A binder for this site on a nucleic acid-binding protein from Chloroflexota faces a mixed chemical problem. The surface is mostly helical, with acidic and basic side chains interspersed among hydrophobic ones, so covering its greasy parts means also accommodating nearby charges.

Target sequence: MNLRYGSLRSCISCGLKVHKDQLLRLVSNAPGEVKLDRTGKHPGRGAYLCNKGECWESGLKKNRLERTLRVNISTVNKNMILQEIAASV

Starting nanobody: DVQLVESGGGLVQAGGSLRLSCAASGFTVSTNSLYWGRQAPGKGREWVSGIFPSFNLAAYASSVKGRFTISRDNAKNTLYLQMNNLKPEDTALYYCVKGGTRSGDGGEGGGFNSYWGQGTQVTVSS

Backbone model:
Amino acid sequence: MNLRYGSLRSCISCGLKVHKDQLLRLVSNAPGEVKLDRTGKHPGRGAYLCNKGECWESGLKKNRLERTLRVNISTVNKNMILQEIAASV
Amino acid sequence: DVQLVESGGGLVQAGGSLRLSCAASGFTVSTNSLYWGRQAPGKGREWVSGIFPSFNLAAYASSVKGRFTISRDNAKNTLYLQMNNLKPEDTALYYCVKGGTRSGDGGEGGGFNSYWGQGTQVTVSS
């Protein structure tokens, strides 16, 4: 068993594939509500971003987050996510 | 050619203020995300503050929020960082970063082409 492959995720912004513990996890909590999952234990599908400033706006700007989580995400929610990410570093 | 040139660093006593500048060429600051990073001796790089035009948003690391203000002057194509109430732990090489284009497909193995300035040294004495 190779836990390395089972735990790898790709950044939705730059495509870097690394262990999920090295990435920020975003989750859908309810329709139209996406939040930063600081524990990694929130149930359901996650979307992942690098913990680098270069990936944040690019990853939120396109519909990749919406497609990955299968939700619509308002500009207000994206602004809140970006502020949460900045505060977590 | 993209170029970023930082200036405005120096030696300052704790509690003091400095304003850093990042003169940009080869692209327009008004339409590009930019951020300030810093690196203290013997430590990794730390994200400090960013400006995100697509979201009309300025954001700050928790360690500097309330003390630092990021801004830009579109006419001068320049990014600024106003640093107030400086602390010895703010001592670092400060640099501005322009995010680049993705180097690959959005879903698989890639990376980011980023442009970095040379940095400007900030030293805060106690």

Every structure here is model-generated, and every effect on binding is predicted from those structures rather than measured. Residues are numbered sequentially along each chain, not by an antibody scheme. Mutations are always in the nanobody, and each variant is built on and compared with the baseline, the best design so far.

## Variant 1

Q: Should I expect Y35F and F52W to leave binding intact, or change it?

A: Change it, much for the worse, by prediction. In the baseline, Y35 hydrogen-bonds to target E54, and F52 rests against target E57 and L82. The variant yields no reliable pose. Either the lost hydroxyl or the larger ring could be responsible.

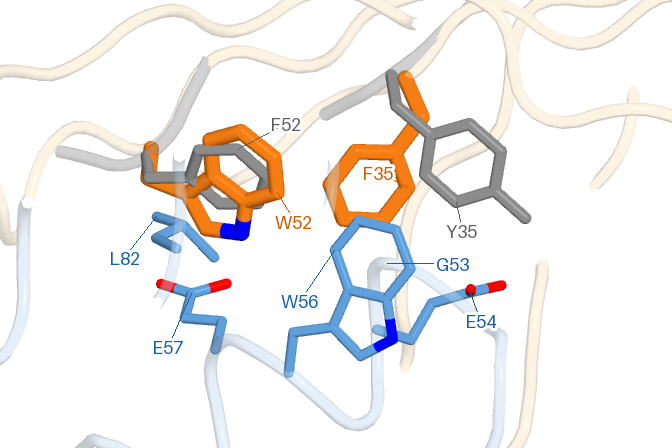
Y35F and F52W near target G53, E54, W56, E57 and L82, with old side chains gray, new ones orange and target residues blue. These views use one predicted model apiece and draw its polar contacts as dashes; the description keeps to bonds found in a majority of the models.

## Variant 2

Q: Is binding better after T101D, or not?

A: Better, the model predicts. Neither threonine nor aspartate at this CDR3 position makes lasting contact with the target, so contacts don't explain the gain. T101D joins the baseline.

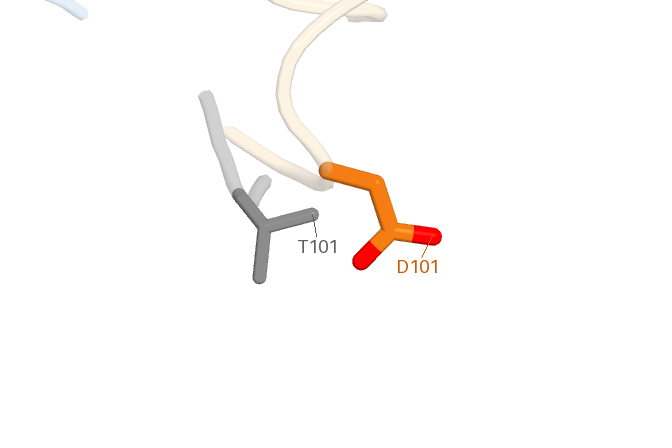
T101D, with no target residue close enough to draw.

## Variant 3

Q: Should I prioritize V97H, R102T and G110V when choosing binders to make?

A: No, predicted binding falls. In CDR3, H97 only grazes target E54, which valine lay against, and T102 loses arginine's hydrogen bonds to the backbone of target S13 and C14. Position 110 stays peripheral. Hydrogen bonds from binder Y35 and S54 also go, suggesting a wider loosening.

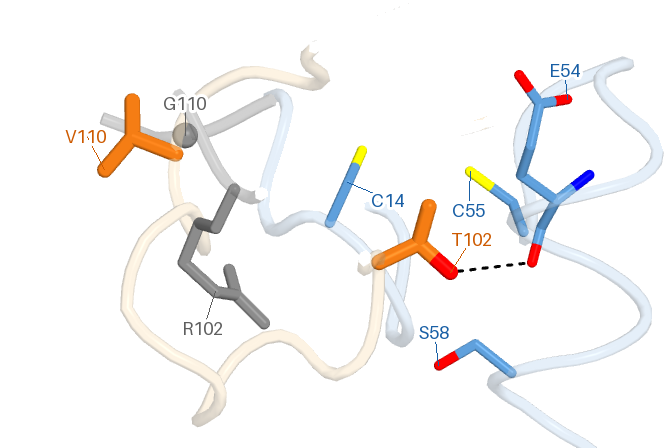
R102T and G110V near target C14, E54, C55 and S58, with the old binder laid onto the new pose.

## Variant 4

Q: If built, would the L57F, G106R, E108I variant beat the baseline?

A: Probably not; it is predicted to fall far short. F57 keeps leucine's contacts with target L82 and Q83 and reaches target N79, which binder F55 stops touching, so the rings may compete. Positions 106 and 108 lose their light contacts. No single mutation can be blamed.

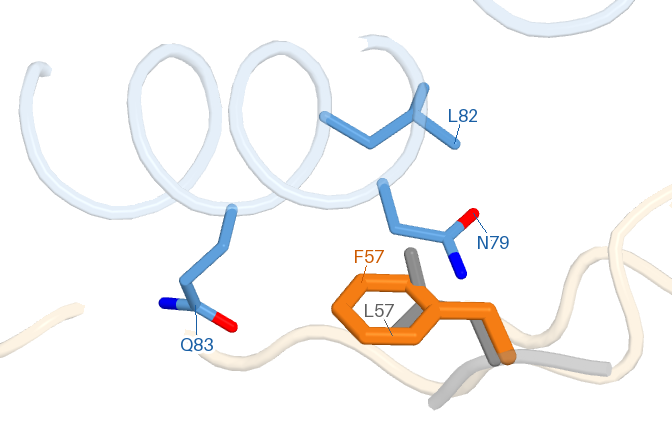
L57F beside target N79, L82 and Q83.

## Variant 5

Q: Should I expect L57Y and G111I to preserve binding, or change it?

A: Expect a large change for the worse. The model cannot place this variant reliably. Tyrosine may crowd leucine's spot on target L82 and Q83, or isoleucine may distort the CDR3 backbone where G111 hydrogen-bonds to target C14.

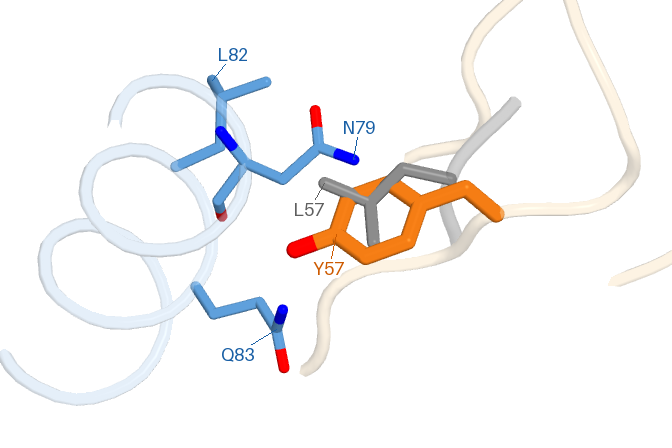
L57Y near target N79, L82 and Q83, with the variant laid onto the earlier pose.

## Variant 6

Q: Does R102L improve binding, or not?

A: Not here; predicted binding is worse. Leucine removes a positive charge near target R64 and touches target S13, but cannot make arginine's hydrogen bonds to the backbone of S13 and C14. Binder G111 also loses its bond to C14. On this baseline, those losses seem to outweigh any charge relief.

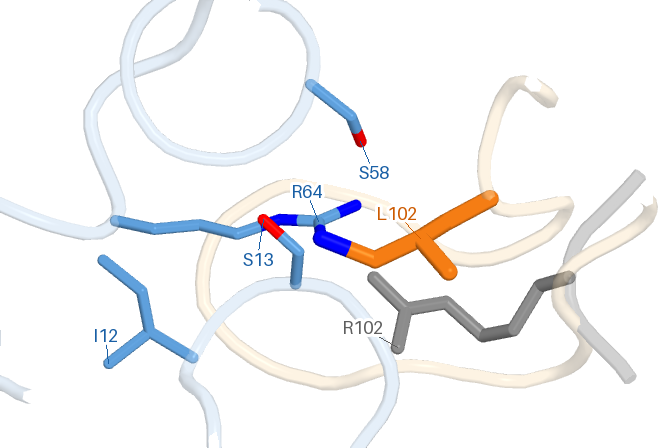
R102L near target I12, S13, S58 and R64, with the old binder laid onto the new pose.

## Variant 7

Q: Does E108A deserve priority?

A: No particular reason; predicted binding is about the same. Although E108 forms a salt bridge with target K17 in the starting model, it only brushes L16 and K17 in this baseline. Alanine still brushes L16, so the acid appears dispensable. The baseline stays.

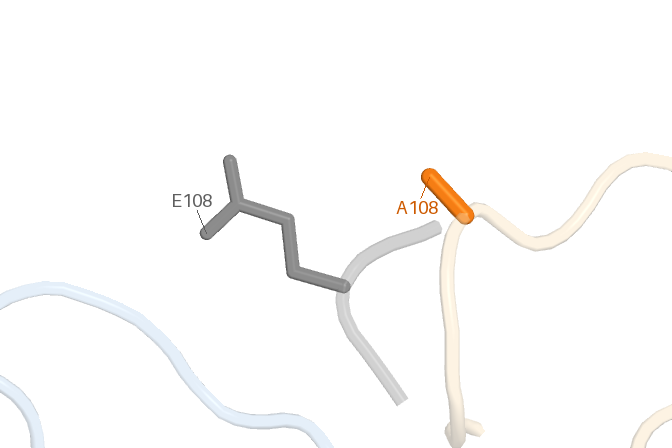
E108A, with the old binder laid onto the new pose and no target residue close enough to draw.

## Variant 8

Q: Would a variant with P53V, G99A and N113D outbind the baseline?

A: Most likely, yes, the model says. Valine has the backbone NH that proline lacks, and V53 gains a backbone hydrogen bond to target E57. A99's new methyl lies against target E54, while D113 makes no lasting contact. Binder Y35 shifts to bonding the backbone of target G53 and E54. The credit cannot be divided, and all three mutations carry forward.

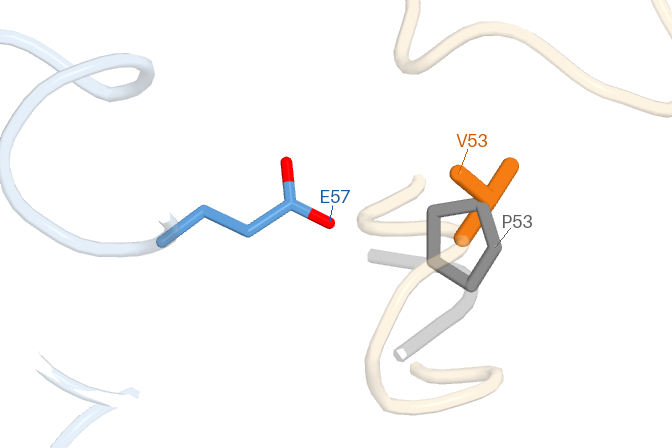
P53V beside target E57.

## Variant 9

Q: Should I expect S54D and F55M to leave binding as it is?

A: No, expect it to drop sharply. Binder S54 hydrogen-bonds to target E57. Aspartate loses those bonds and sets like charges together, though it gains a salt bridge with target K61. M55 keeps much of phenylalanine's hydrophobic contact but no longer reaches E57 or K61. Both may contribute.

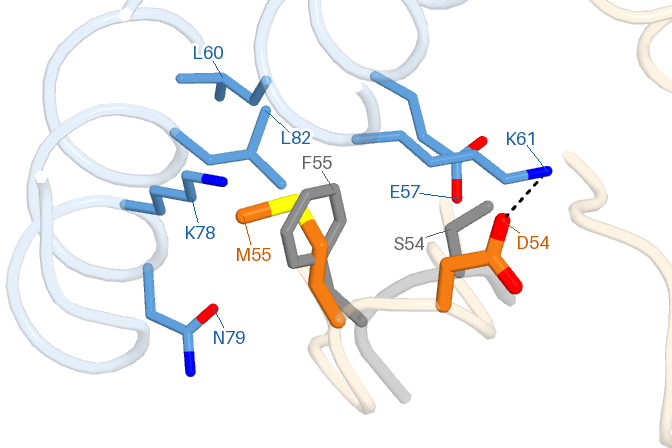
S54D and F55M among target E57, L60, K61, K78, N79 and L82.

## Variant 10

Q: Is binding better after S33T?

A: No, it is predicted to be worse. Threonine keeps this CDR1 hydrogen bond to target E57 and adds contact there. However, binder Y35 loses its bonds to the target backbone, and binder F52 leaves target G53. The extra methyl may nudge these neighbors out of place.

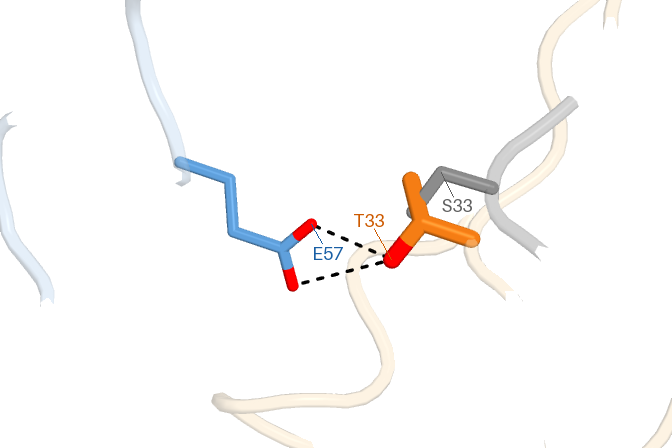
S33T beside target E57.

## Variant 11

Q: Should F55D with A59I be a priority?

A: No, predicted binding falls steeply, and no dependable pose emerges. Aspartate replaces a ring lying against target L60 and L82 with a charge near target E57, a plausible mismatch. Isoleucine also adds bulk where A59 skims target A86.

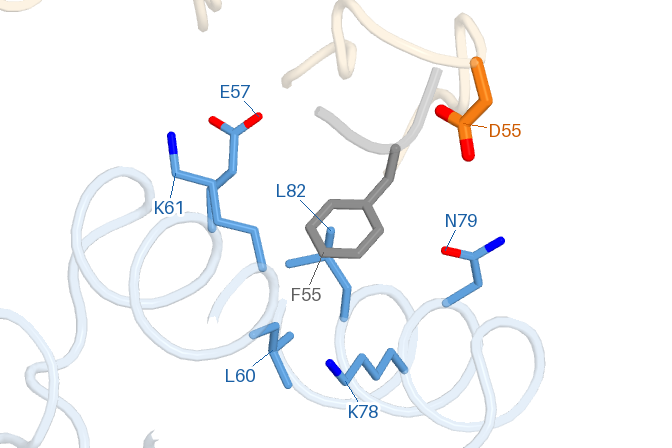
F55D near target E57, L60, K61, K78, N79 and L82, with the variant laid onto the earlier pose.

## Variant 12

Q: Would an F52V variant beat the baseline?

A: Probably not; the prediction puts it far behind, without a reliable pose. F52 in CDR2 spans target G53, W56, E57 and L82. Valine is hydrophobic too, but presumably too short to cover that patch.

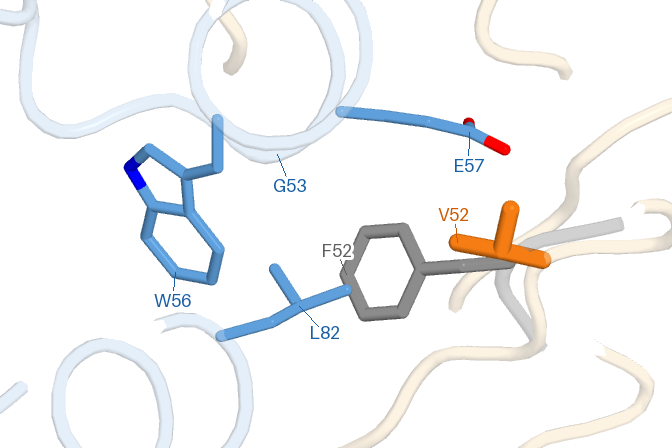
F52V near target G53, W56, E57 and L82, with the variant laid onto the earlier pose.

## Variant 13

Q: Should I expect R102L together with G104S to change binding?

A: Yes, for the better, by prediction. L102 gives up arginine's hydrogen bonds but keeps contact with target C14 and removes the like charge near target R64. S104 makes no lasting contact. R102L alone was unfavorable on an earlier baseline, so either G104S or the intervening mutations may account for the difference. Both mutations carry forward.

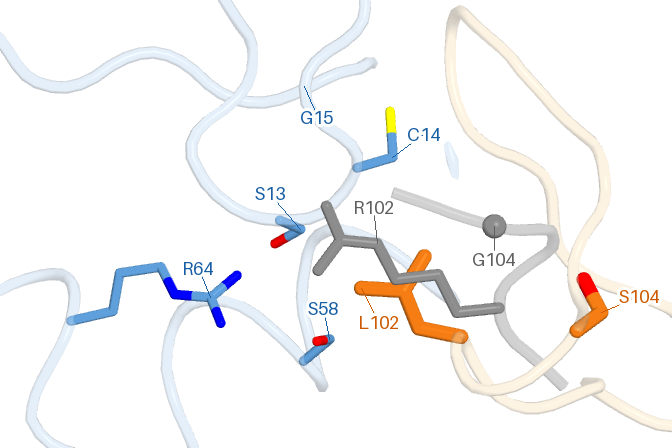
R102L and G104S with target S13, C14, G15, S58 and R64.

## Variant 14

Q: Is binding better after F52N and G109R, or not?

A: Not; it is predicted to be far worse, with no trustworthy pose. Small, polar asparagine is a poor substitute for the ring against target W56 and L82. That fits the F52V result, though arginine replacing a glycine near target C14 and L16 may also matter.

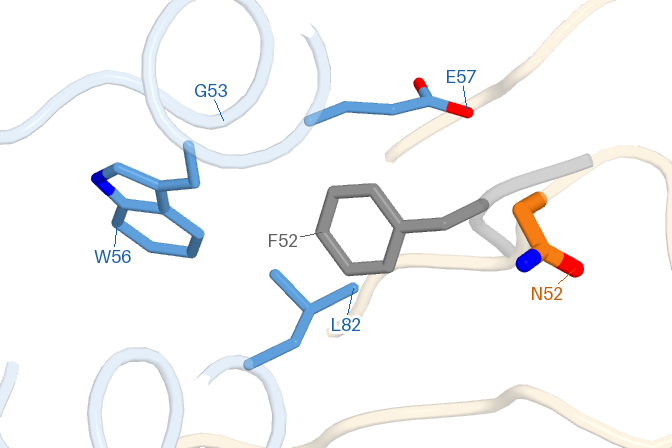
F52N near target G53, W56, E57 and L82, with the variant laid onto the earlier pose.

## Variant 15

Q: Should I prioritize T31D, L34V and D105G?

A: No, predicted binding falls. None of these positions holds contact with the target before or after, so the effect is presumably indirect. Binder G111 regains its bond to target C14, but Y35 loses one to target E54 and F52 leaves target G53.

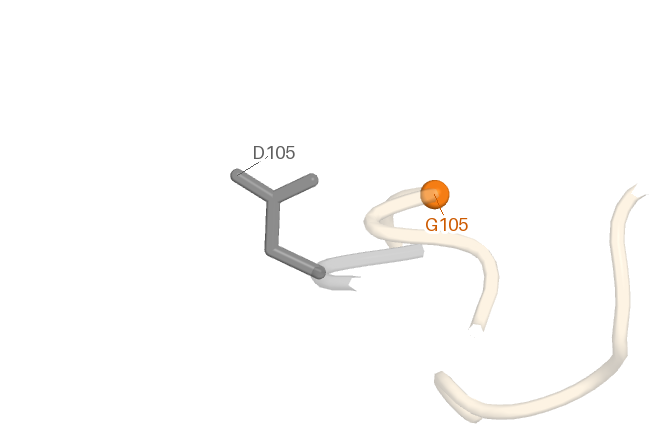
D105G, with the old binder laid onto the new pose and no target residue close enough to draw.

## Variant 16

Q: If built, would the S54N, S114Y variant outbind the baseline?

A: Probably not; it is predicted to fall far short. N54 keeps serine's contacts with target E57 and K61. Y114 keeps the hydrogen bond to target E54 and also lies against E54 and K52. These contacts don't explain the drop.

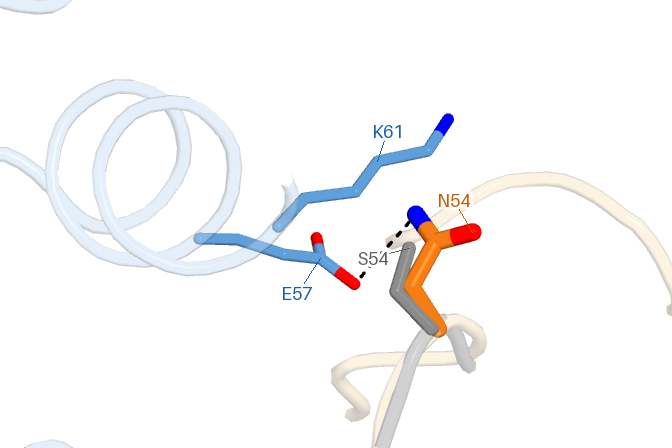
S54N beside target E57 and K61.

## Variant 17

Q: Should I expect F55I to leave binding intact?

A: No, expect a large loss. Isoleucine still touches target L60 and K61 but loses E57, K78, N79 and L82, and contacts elsewhere rearrange. A short, branched side chain apparently cannot bridge the two helical stretches as the ring does.

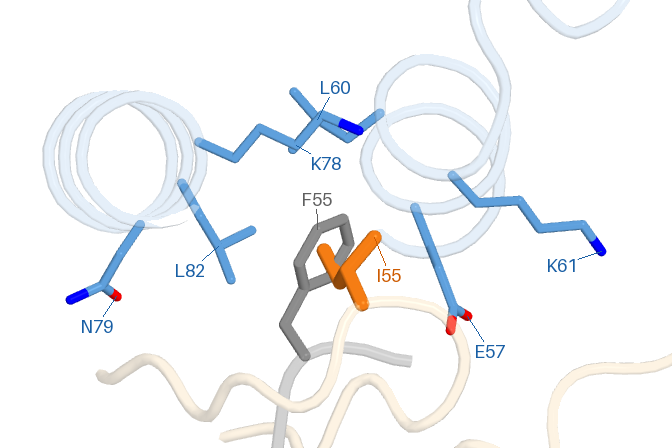
F55I among target E57, L60, K61, K78, N79 and L82.

## Variant 18

Q: Does F52K improve binding?

A: No, predicted binding is far worse, and the model finds no convincing pose. Lysine could in principle pair with target E57, but it probably cannot replace a flat hydrophobic face against target G53, W56 and L82.

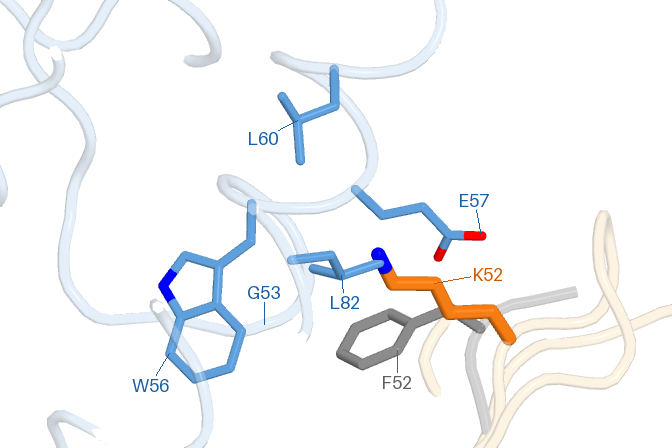
F52K near target G53, W56, E57, L60 and L82, with the variant laid onto the earlier pose.

## What the target wants

The best design is variant 13, carrying P53V, G99A, T101D, R102L, G104S and N113D. It is predicted to bind far better than the starting nanobody, with moderate confidence in the modelled interface.

Final nanobody: DVQLVESGGGLVQAGGSLRLSCAASGFTVSTNSLYWGRQAPGKGREWVSGIFVSFNLAAYASSVKGRFTISRDNAKNTLYLQMNNLKPEDTALYYCVKAGDLSSDGGEGGGFDSYWGQGTQVTVSS

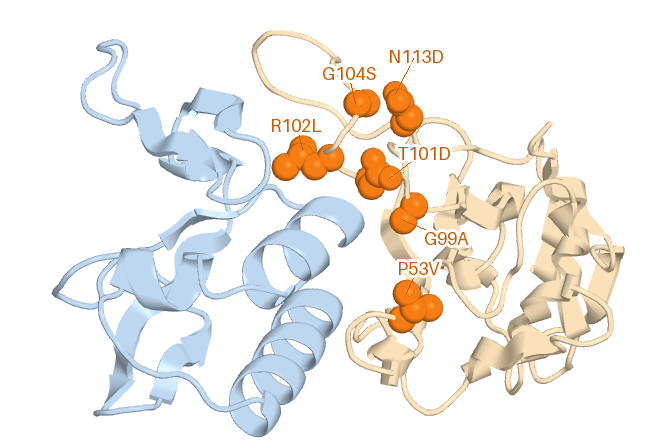
The final complex, with the target pale blue, the binder pale orange and mutated side chains as orange spheres.

The predictions favor phenylalanine at binder positions 52 and 55, covering the patch around target W56, L60 and L82. Every variant replacing either fares far worse. Binder W47 and L57 extend this hydrophobic contact, though W47 is never varied.

Around target E57, they favor small hydrogen-bonding groups: binder S33, S54 and the backbone of V53. Target E54 is met by the hydroxyls of binder Y35 and S114 and the methyl of A99. In CDR3, D101 helps for unclear reasons, L102 is favored only in the later combination, and position 108 tolerates alanine.

The predictions argue against shrinking either phenylalanine or enlarging S33. Less certainly, because the mutations come in groups, they disfavor acids near target E57 and aromatic rings at binder position 57.